Side-chain edits in a minibinder against a Cytophagales acyl carrier protein

The site on this acyl carrier protein from Cytophagales poses a problem of mixed chemistry. Its largely helical surface sets aspartates and glutamates among aliphatic and aromatic side chains, so a binder must cover nonpolar groups while accommodating charges that are costly to remove from water. The variants of an 82-residue minibinder below are each compared with the parent sequence, meaning the best design up to that trial. All structures are computed, and every effect on binding is a prediction drawn from them, not a measurement.

Target sequence: MKTITNMKKAIGVFRTYGIPLTGKKKQAHFYRELQMDKIFVDGLVYELENELDRVLTDDTATRVETPSELLEELLTA

Starting binder sequence: SEDIREFVEVMKGGAESPIVRYFLRVLSDPALMKYPEFRELKRRLLEGGGRISEEELEELARRNPLVLEQVERFLIFYRRLQ

Predicted starting complex, target first:
């Protein structure tokens, strides 16, 4: 139940950034394909960490390049 | 300016503050770190416990217009959270 709740929370945050997780965009590269500026990708990570009550290492937070990678790090830790 | 004042107030939370840590991650960009003004800004935020004065930040922004641009982009994000 908490995993389902956390997925619903994550979907909400991604939606505010224009990233639907139910389609092909969850595999899209933040910088090359979604063409997001780093400041907004870092903001997405910030909001997900707060919403999910998780803290990624700085190395992990800067290395993730797709929504699915970010979700894996936040939901499986 | 008002943006500089607001930014300085937010940064007073220090490096343990989640929003300050967010901005420090933004500053990890090599494209920014090639400029001495951004290296100084990062140094002040990390080593000074978030203690950068409005005058100091204004000086950095005068020397490099990208400093003010990053402050303004940060505040756009921060204000959305409020």
């Amino acid at each position: 139940m908490k995993t389902i709740t956390n997925m619903k929370k994550a979907i909400g945050v991604f939606r505010t950034y224009g990233i639907p997780l139910t389609g092909k965009k969850k595999q899209a590269h933040f910088y090359r394909e979604l063409q997001m500026d780093k400041i907004f990708v870092d903001g997405l990570v910030y909001e997900l960490e707060n919403e999910l009550d998780r803290v990624l290492t700085d190395d992990t937070a800067t290395r993730v390049e797709t929504p699915s990678e970010l979700l894996e790090e936040l939901l499986t830790a | 300016s008002e943006d500089i004042r607001e930014f300085v107030e937010v940064m007073k939370g220090g490096a343990e503050s989640p929003i300050v840590r967010y901005f420090l991650r933004v500053l990890s960009d090599p494209a920014l770190m090639k400029y001495p003004e951004f290296r100084e800004l990062k140094r002040r935020l990390l080593e000074g416990g978030g203690r950068i004065s409005e005058e100091e930040l204004e000086e950095l922004a005068r020397r490099n217009p990208l400093v003010l641009e990053q402050v303004e982009r940060f505040l756009i994000f921060y204000r959305r959270l409020q």

In the starting model, the binder meets the target mainly through helix 2 (I19, Y22, R25 and V26) and helix 6 (R73, F77 and L81). Edits always refer to the binder.

Trial 1. R25D+R73L+R80V removes three arginines. R25 forms salt bridges with target E49 and D58, R73 pairs with target D37 and rests on I39, and R80, in helix 6, grazes target T16. The combination is predicted to diminish binding sharply. No reliable pose emerges, plausibly because so much positive charge is lost opposite an acidic surface.

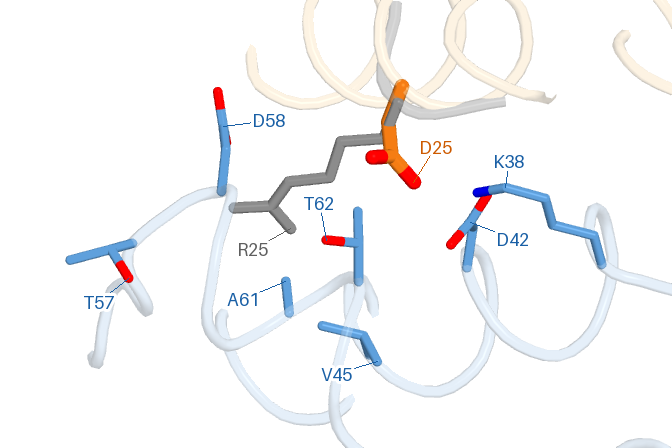
R25D overlaid on the parent pose near target K38, D42 and D58, with the old side chain gray, the new one orange and target residues blue. The close-ups each come from a single predicted structure, whose polar contacts are dashed; the text counts only contacts that most of the models share.

Trial 2. R25D alone replaces an arginine that, besides its salt bridges, makes backbone hydrogen bonds involving target K38 and L56 and lies against A61. Predicted binding falls steeply, and the binder cannot be placed with confidence. This edit suffices to disrupt the model, probably by setting a carboxylate opposite target E49 and D58.

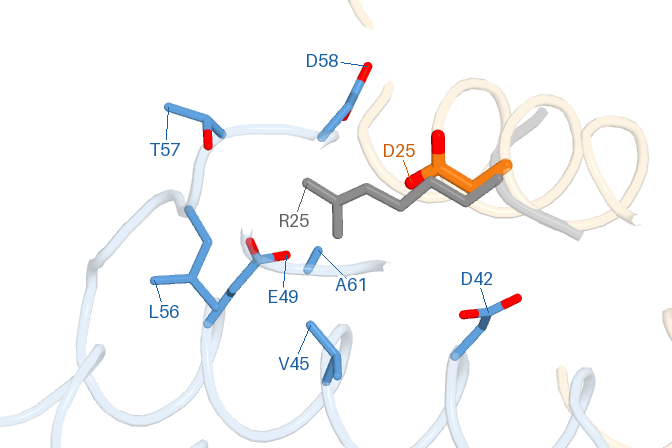
R25D overlaid on the parent pose near target E49, L56 and D58.

Trial 3. Y22R+V26M+F74A alters both interface helices. Y22 hydrogen-bonds to the backbone of target I39 and covers D42, G43 and Y46; V26 contacts target I39 and D42; and F74, in helix 6, skims target I39. Together the edits are predicted to diminish binding greatly. The pose is uncertain, and loss of the tyrosine ring is a plausible cause, though not an isolated one.

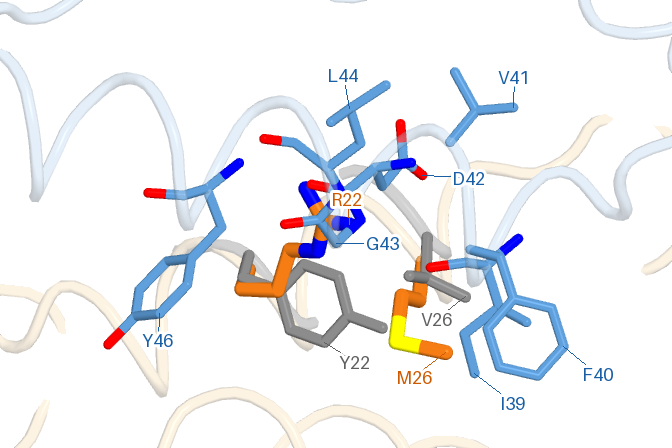
Y22R+V26M overlaid on the parent pose near target I39, D42, G43 and Y46.

Trial 4. F74Y adds a hydroxyl to a ring that only brushes target I39. A large loss of binding is predicted, with no dependable pose. So marginal a contact does not explain the result.

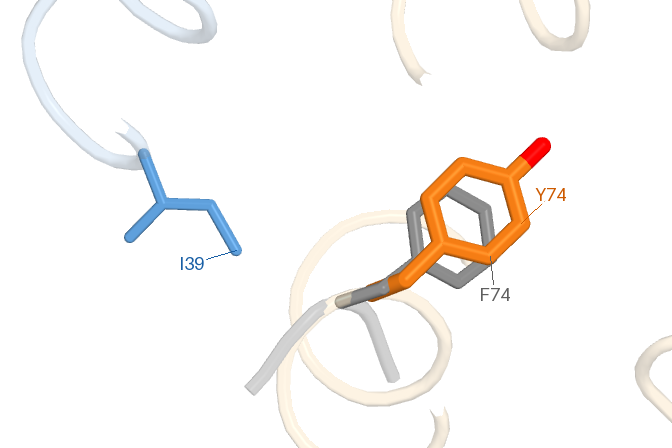
F74Y beside target I39.

Trial 5. P18I+R73I+R80V introduces three branched nonpolar residues. P18, in helix 2, lightly touches target Y46, R73 engages target D37 and I39, and R80 just reaches target T16. This set is predicted to diminish binding severely, leaving the complex unresolved. Removal of the salt bridge to target D37 may contribute, but the edits cannot be separated.

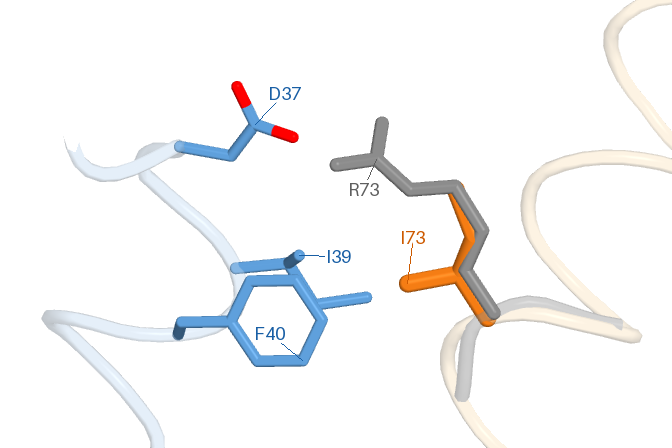
R73I overlaid on the parent pose near target D37, I39 and F40.

Trial 6. R73K changes the cation that pairs with target D37 and leans on I39. The edit is predicted to boost binding and enters the parent sequence. K73 keeps the salt bridge and packs against both target residues, while binder R80 gains contact with target Y17. The slimmer lysine may fit more easily while supplying the same charge.

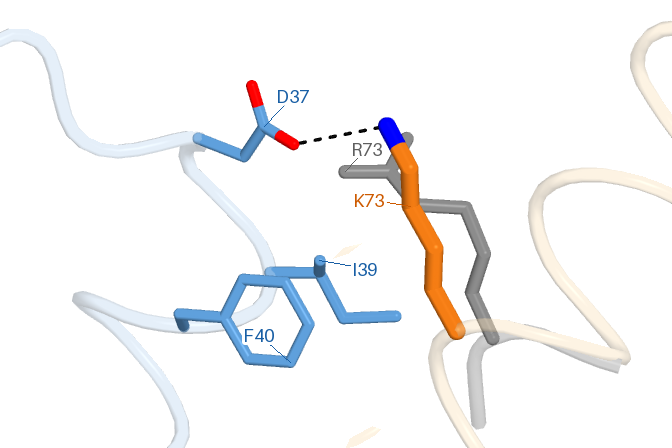
R73K with target D37, I39 and F40.

Trial 7. L81S puts a small polar residue in place of a leucine lying against target Y46 and E47. It is predicted to diminish binding. S81 retains only a glancing contact with target Y46, which suggests that the leucine provides useful packing in this parent sequence.

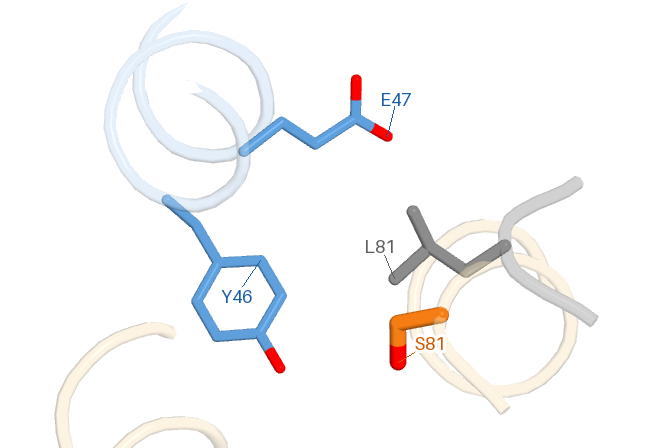
L81S with target Y46 and E47.

Trial 8. R25E reverses the charge of the residue bridging target E49 and D58. Modelled binding is greatly diminished. The binder adopts a different pose, with E25 against target F40. As with aspartate, repulsion from the acidic patch is the likely reason, and the extra methylene offers no rescue.

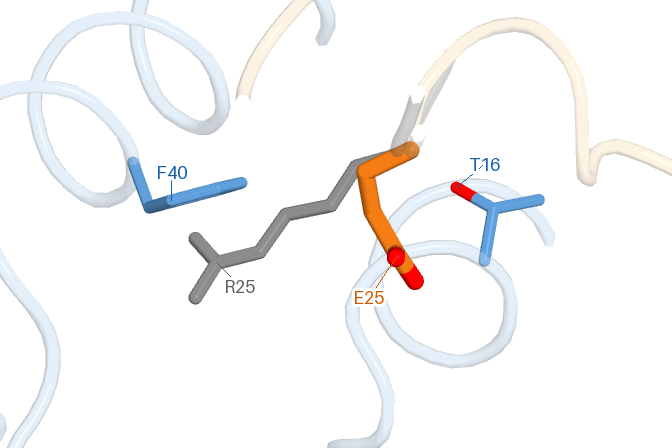
R25E near target T16 and F40, with the parent binder overlaid on the variant's pose.

Trial 9. F77S removes a ring that sits over target G43, Y46 and E47. The prediction is a boost in binding, so F77S joins R73K in the parent sequence. S77 contacts target F40, binder P18 and R21 settle against target Y46 and V55 respectively, and binder R80 hydrogen-bonds to target T16. These scattered gains suggest that the bulky ring hinders the seating of other residues.

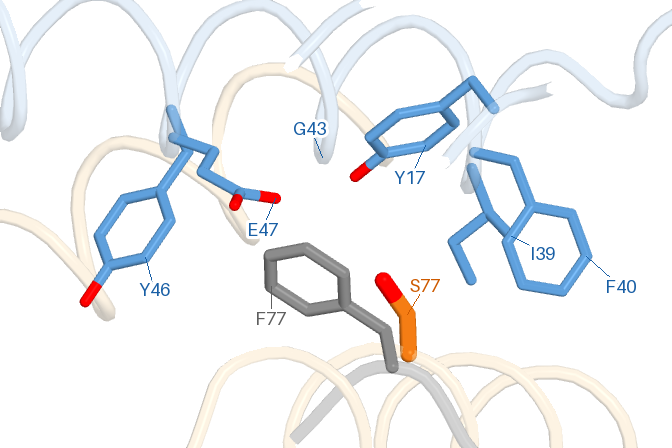
F77S with target F40, G43, Y46 and E47.

Trial 10. L81S is applied again, now alongside S77, with the leucine still covering target Y46 and E47. Here it is predicted to diminish binding sharply, and no trustworthy pose results. With serine at both 77 and 81, helix 6 may have too little nonpolar surface to offer.

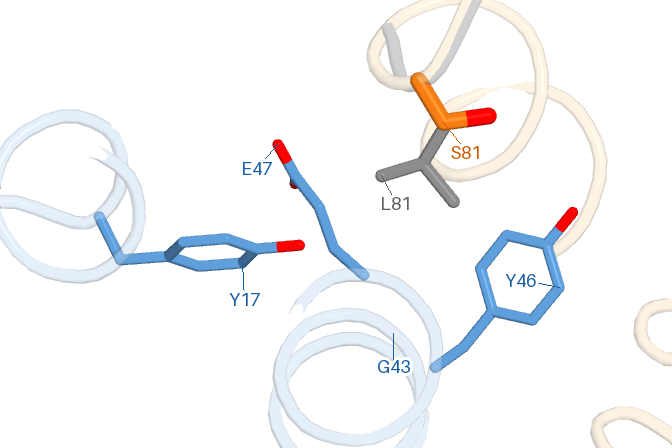
L81S overlaid on the parent pose near target Y17, G43, Y46 and E47.

Trial 11. R21Q neutralizes a helix 2 arginine that rests against target V55. Binding is predicted to drop markedly, and the binder's placement becomes uncertain. Glutamine may lack both the reach for this contact and the charge to complement the acidic surroundings.

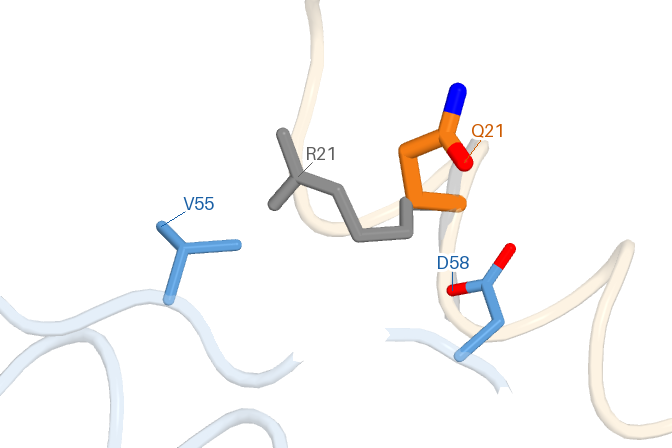
R21Q overlaid on the parent pose near target V55 and D58.

Trial 12. R62E+S77I+L81S spans helices 5 and 6. R62 has no persistent target contact, S77 touches target F40, and L81 lies on target Y46 and E47. The combination is predicted to boost binding, and all three edits pass into the parent sequence. I77 fits against target Y17, F40, G43 and E47, S81 only grazes its neighbours, and E62 still lacks a steady partner. Binder Y22 and Q70 gain packing against target I39, while the P18, R21 and R80 contacts acquired in trial 9 lapse. Isoleucine plausibly supplies the packing that makes L81 dispensable, although no variant isolates it.

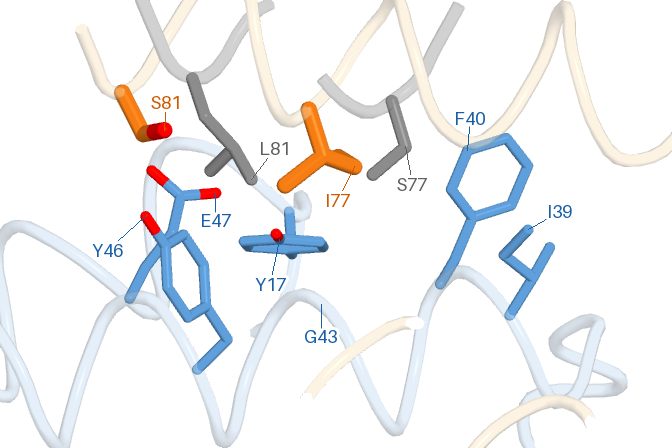
S77I+L81S with target Y17, F40, G43, Y46 and E47.

Trial 13. V26F+Q70S+I77L changes three packing residues. V26 meets target I39 and D42, Q70 in helix 6 also meets target I39, and I77 contacts target Y17, F40, G43 and E47. The edits are predicted to diminish binding greatly, and the model offers no reliable arrangement. Crowding by phenylalanine, shortening at 70 or altered branching at 77 could each be responsible.

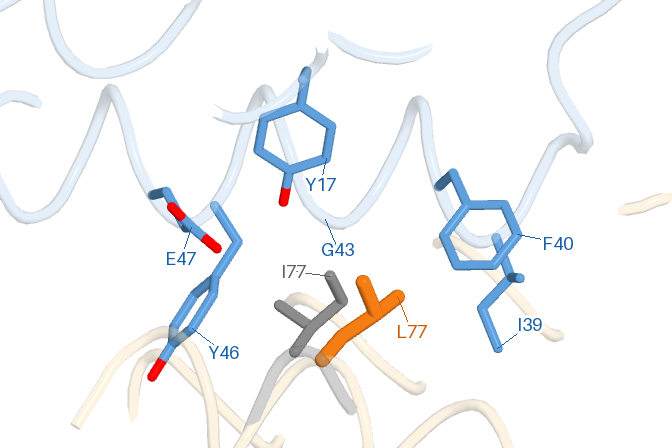
I77L with target Y17, F40, G43 and E47.

Trial 14. In F23V+K73A+F74Y, helix 2 residue F23 has no lasting target contact, K73 pairs with target D37 and lies along I39 and F40, and F74 skims target I39. This variant is predicted to diminish binding. A73 now touches target Y46, and neither V23 nor Y74 holds a contact. Binder I77 trades target Y17 and F40 for Y46, and binder Q70 leaves target I39. Helix 6 may slip without its salt bridge, though the other edits could share in the effect.

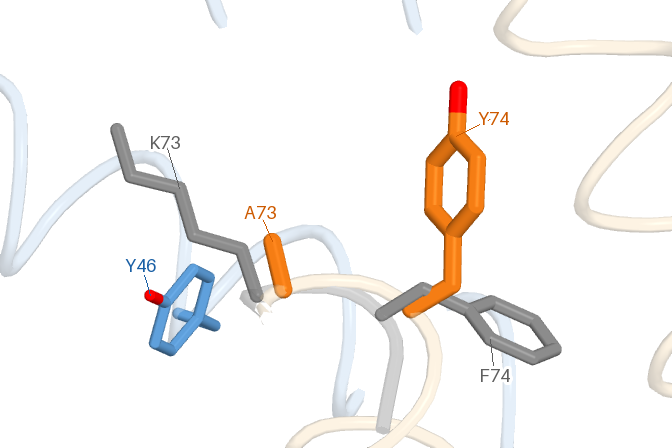
K73A+F74Y near target Y46, with the parent binder overlaid on the variant's pose.

Trial 15. Y22S shrinks the residue that hydrogen-bonds to the backbone of target I39 and spreads across I39, D42, G43 and Y46. Predicted binding is strongly diminished, with no well-defined pose. Serine retains a hydroxyl but is probably too short to reach that backbone or cover the surface left open by glycine.

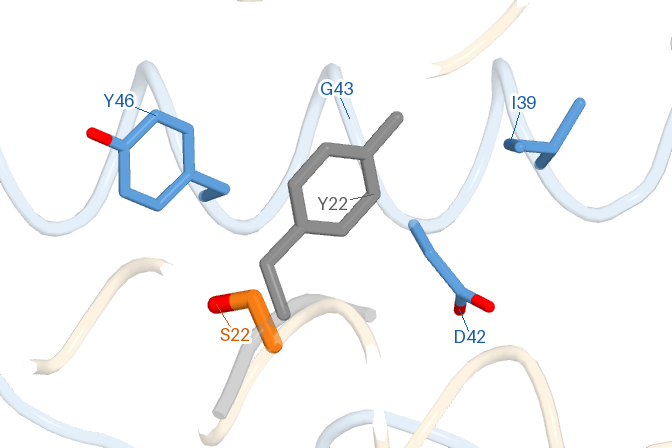
Y22S overlaid on the parent pose near target I39, D42, G43 and Y46.

Trial 16. I19R places a charged residue where isoleucine leans on target Y46. Predicted binding is essentially unchanged, and the parent sequence is retained. R19 keeps the contact, perhaps through its aliphatic stem. Binder R21, I77 and R80 gain contacts with target V55, Y46 and T16 respectively, without evident benefit.

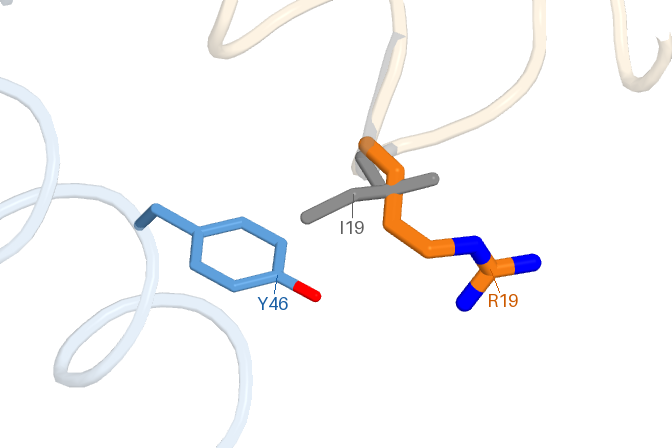
I19R beside target Y46.

Trial 17. R80N replaces an arginine that now packs against and hydrogen-bonds to target Y17 and forms a salt bridge with target E47. The edit is predicted to leave binding about the same and is not carried forward. N80 has no steady contact, binder Q70 loses target I39, and binder I77 loses target G43 and E47. The contacts do not explain why these losses cost so little.

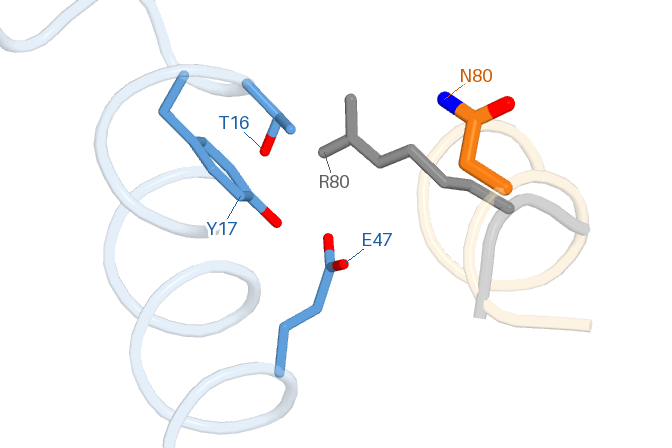
R80N with target T16, Y17 and E47.

The best design overall is that of trial 12, which carries R62E+R73K+F77I+L81S relative to the start and is predicted to bind far better.

Final binder sequence: SEDIREFVEVMKGGAESPIVRYFLRVLSDPALMKYPEFRELKRRLLEGGGRISEEELEELAERNPLVLEQVEKFLIIYRRSQ

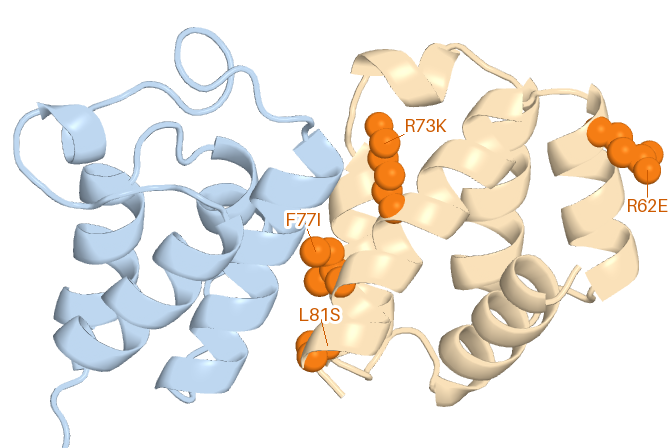
The final complex, with the target pale blue, the binder pale orange and side chains that differ from the start as orange spheres.

The predictions favor a binder that covers the target's nonpolar surface and meets the flanking carboxylates with cations. On helix 2, they favor tyrosine at 22 over target I39, G43 and Y46, arginine at 25 opposite target E49 and D58, and arginine at 21, which in the final model pairs with target D58 and hydrogen-bonds to the L56 backbone. On helix 6, they favor lysine at 73 beside target D37 and, in combination with other edits, isoleucine at 77 against target Y17 and F40. Valine at 26 and phenylalanine at 74 are reasonable to retain, whereas positions 19 and 80 tolerate arginine and asparagine respectively. The models disfavor an acid at 25, glutamine at 21, loss of the ring at 22, tyrosine at 74, and serine at 81 when position 77 is phenylalanine or serine.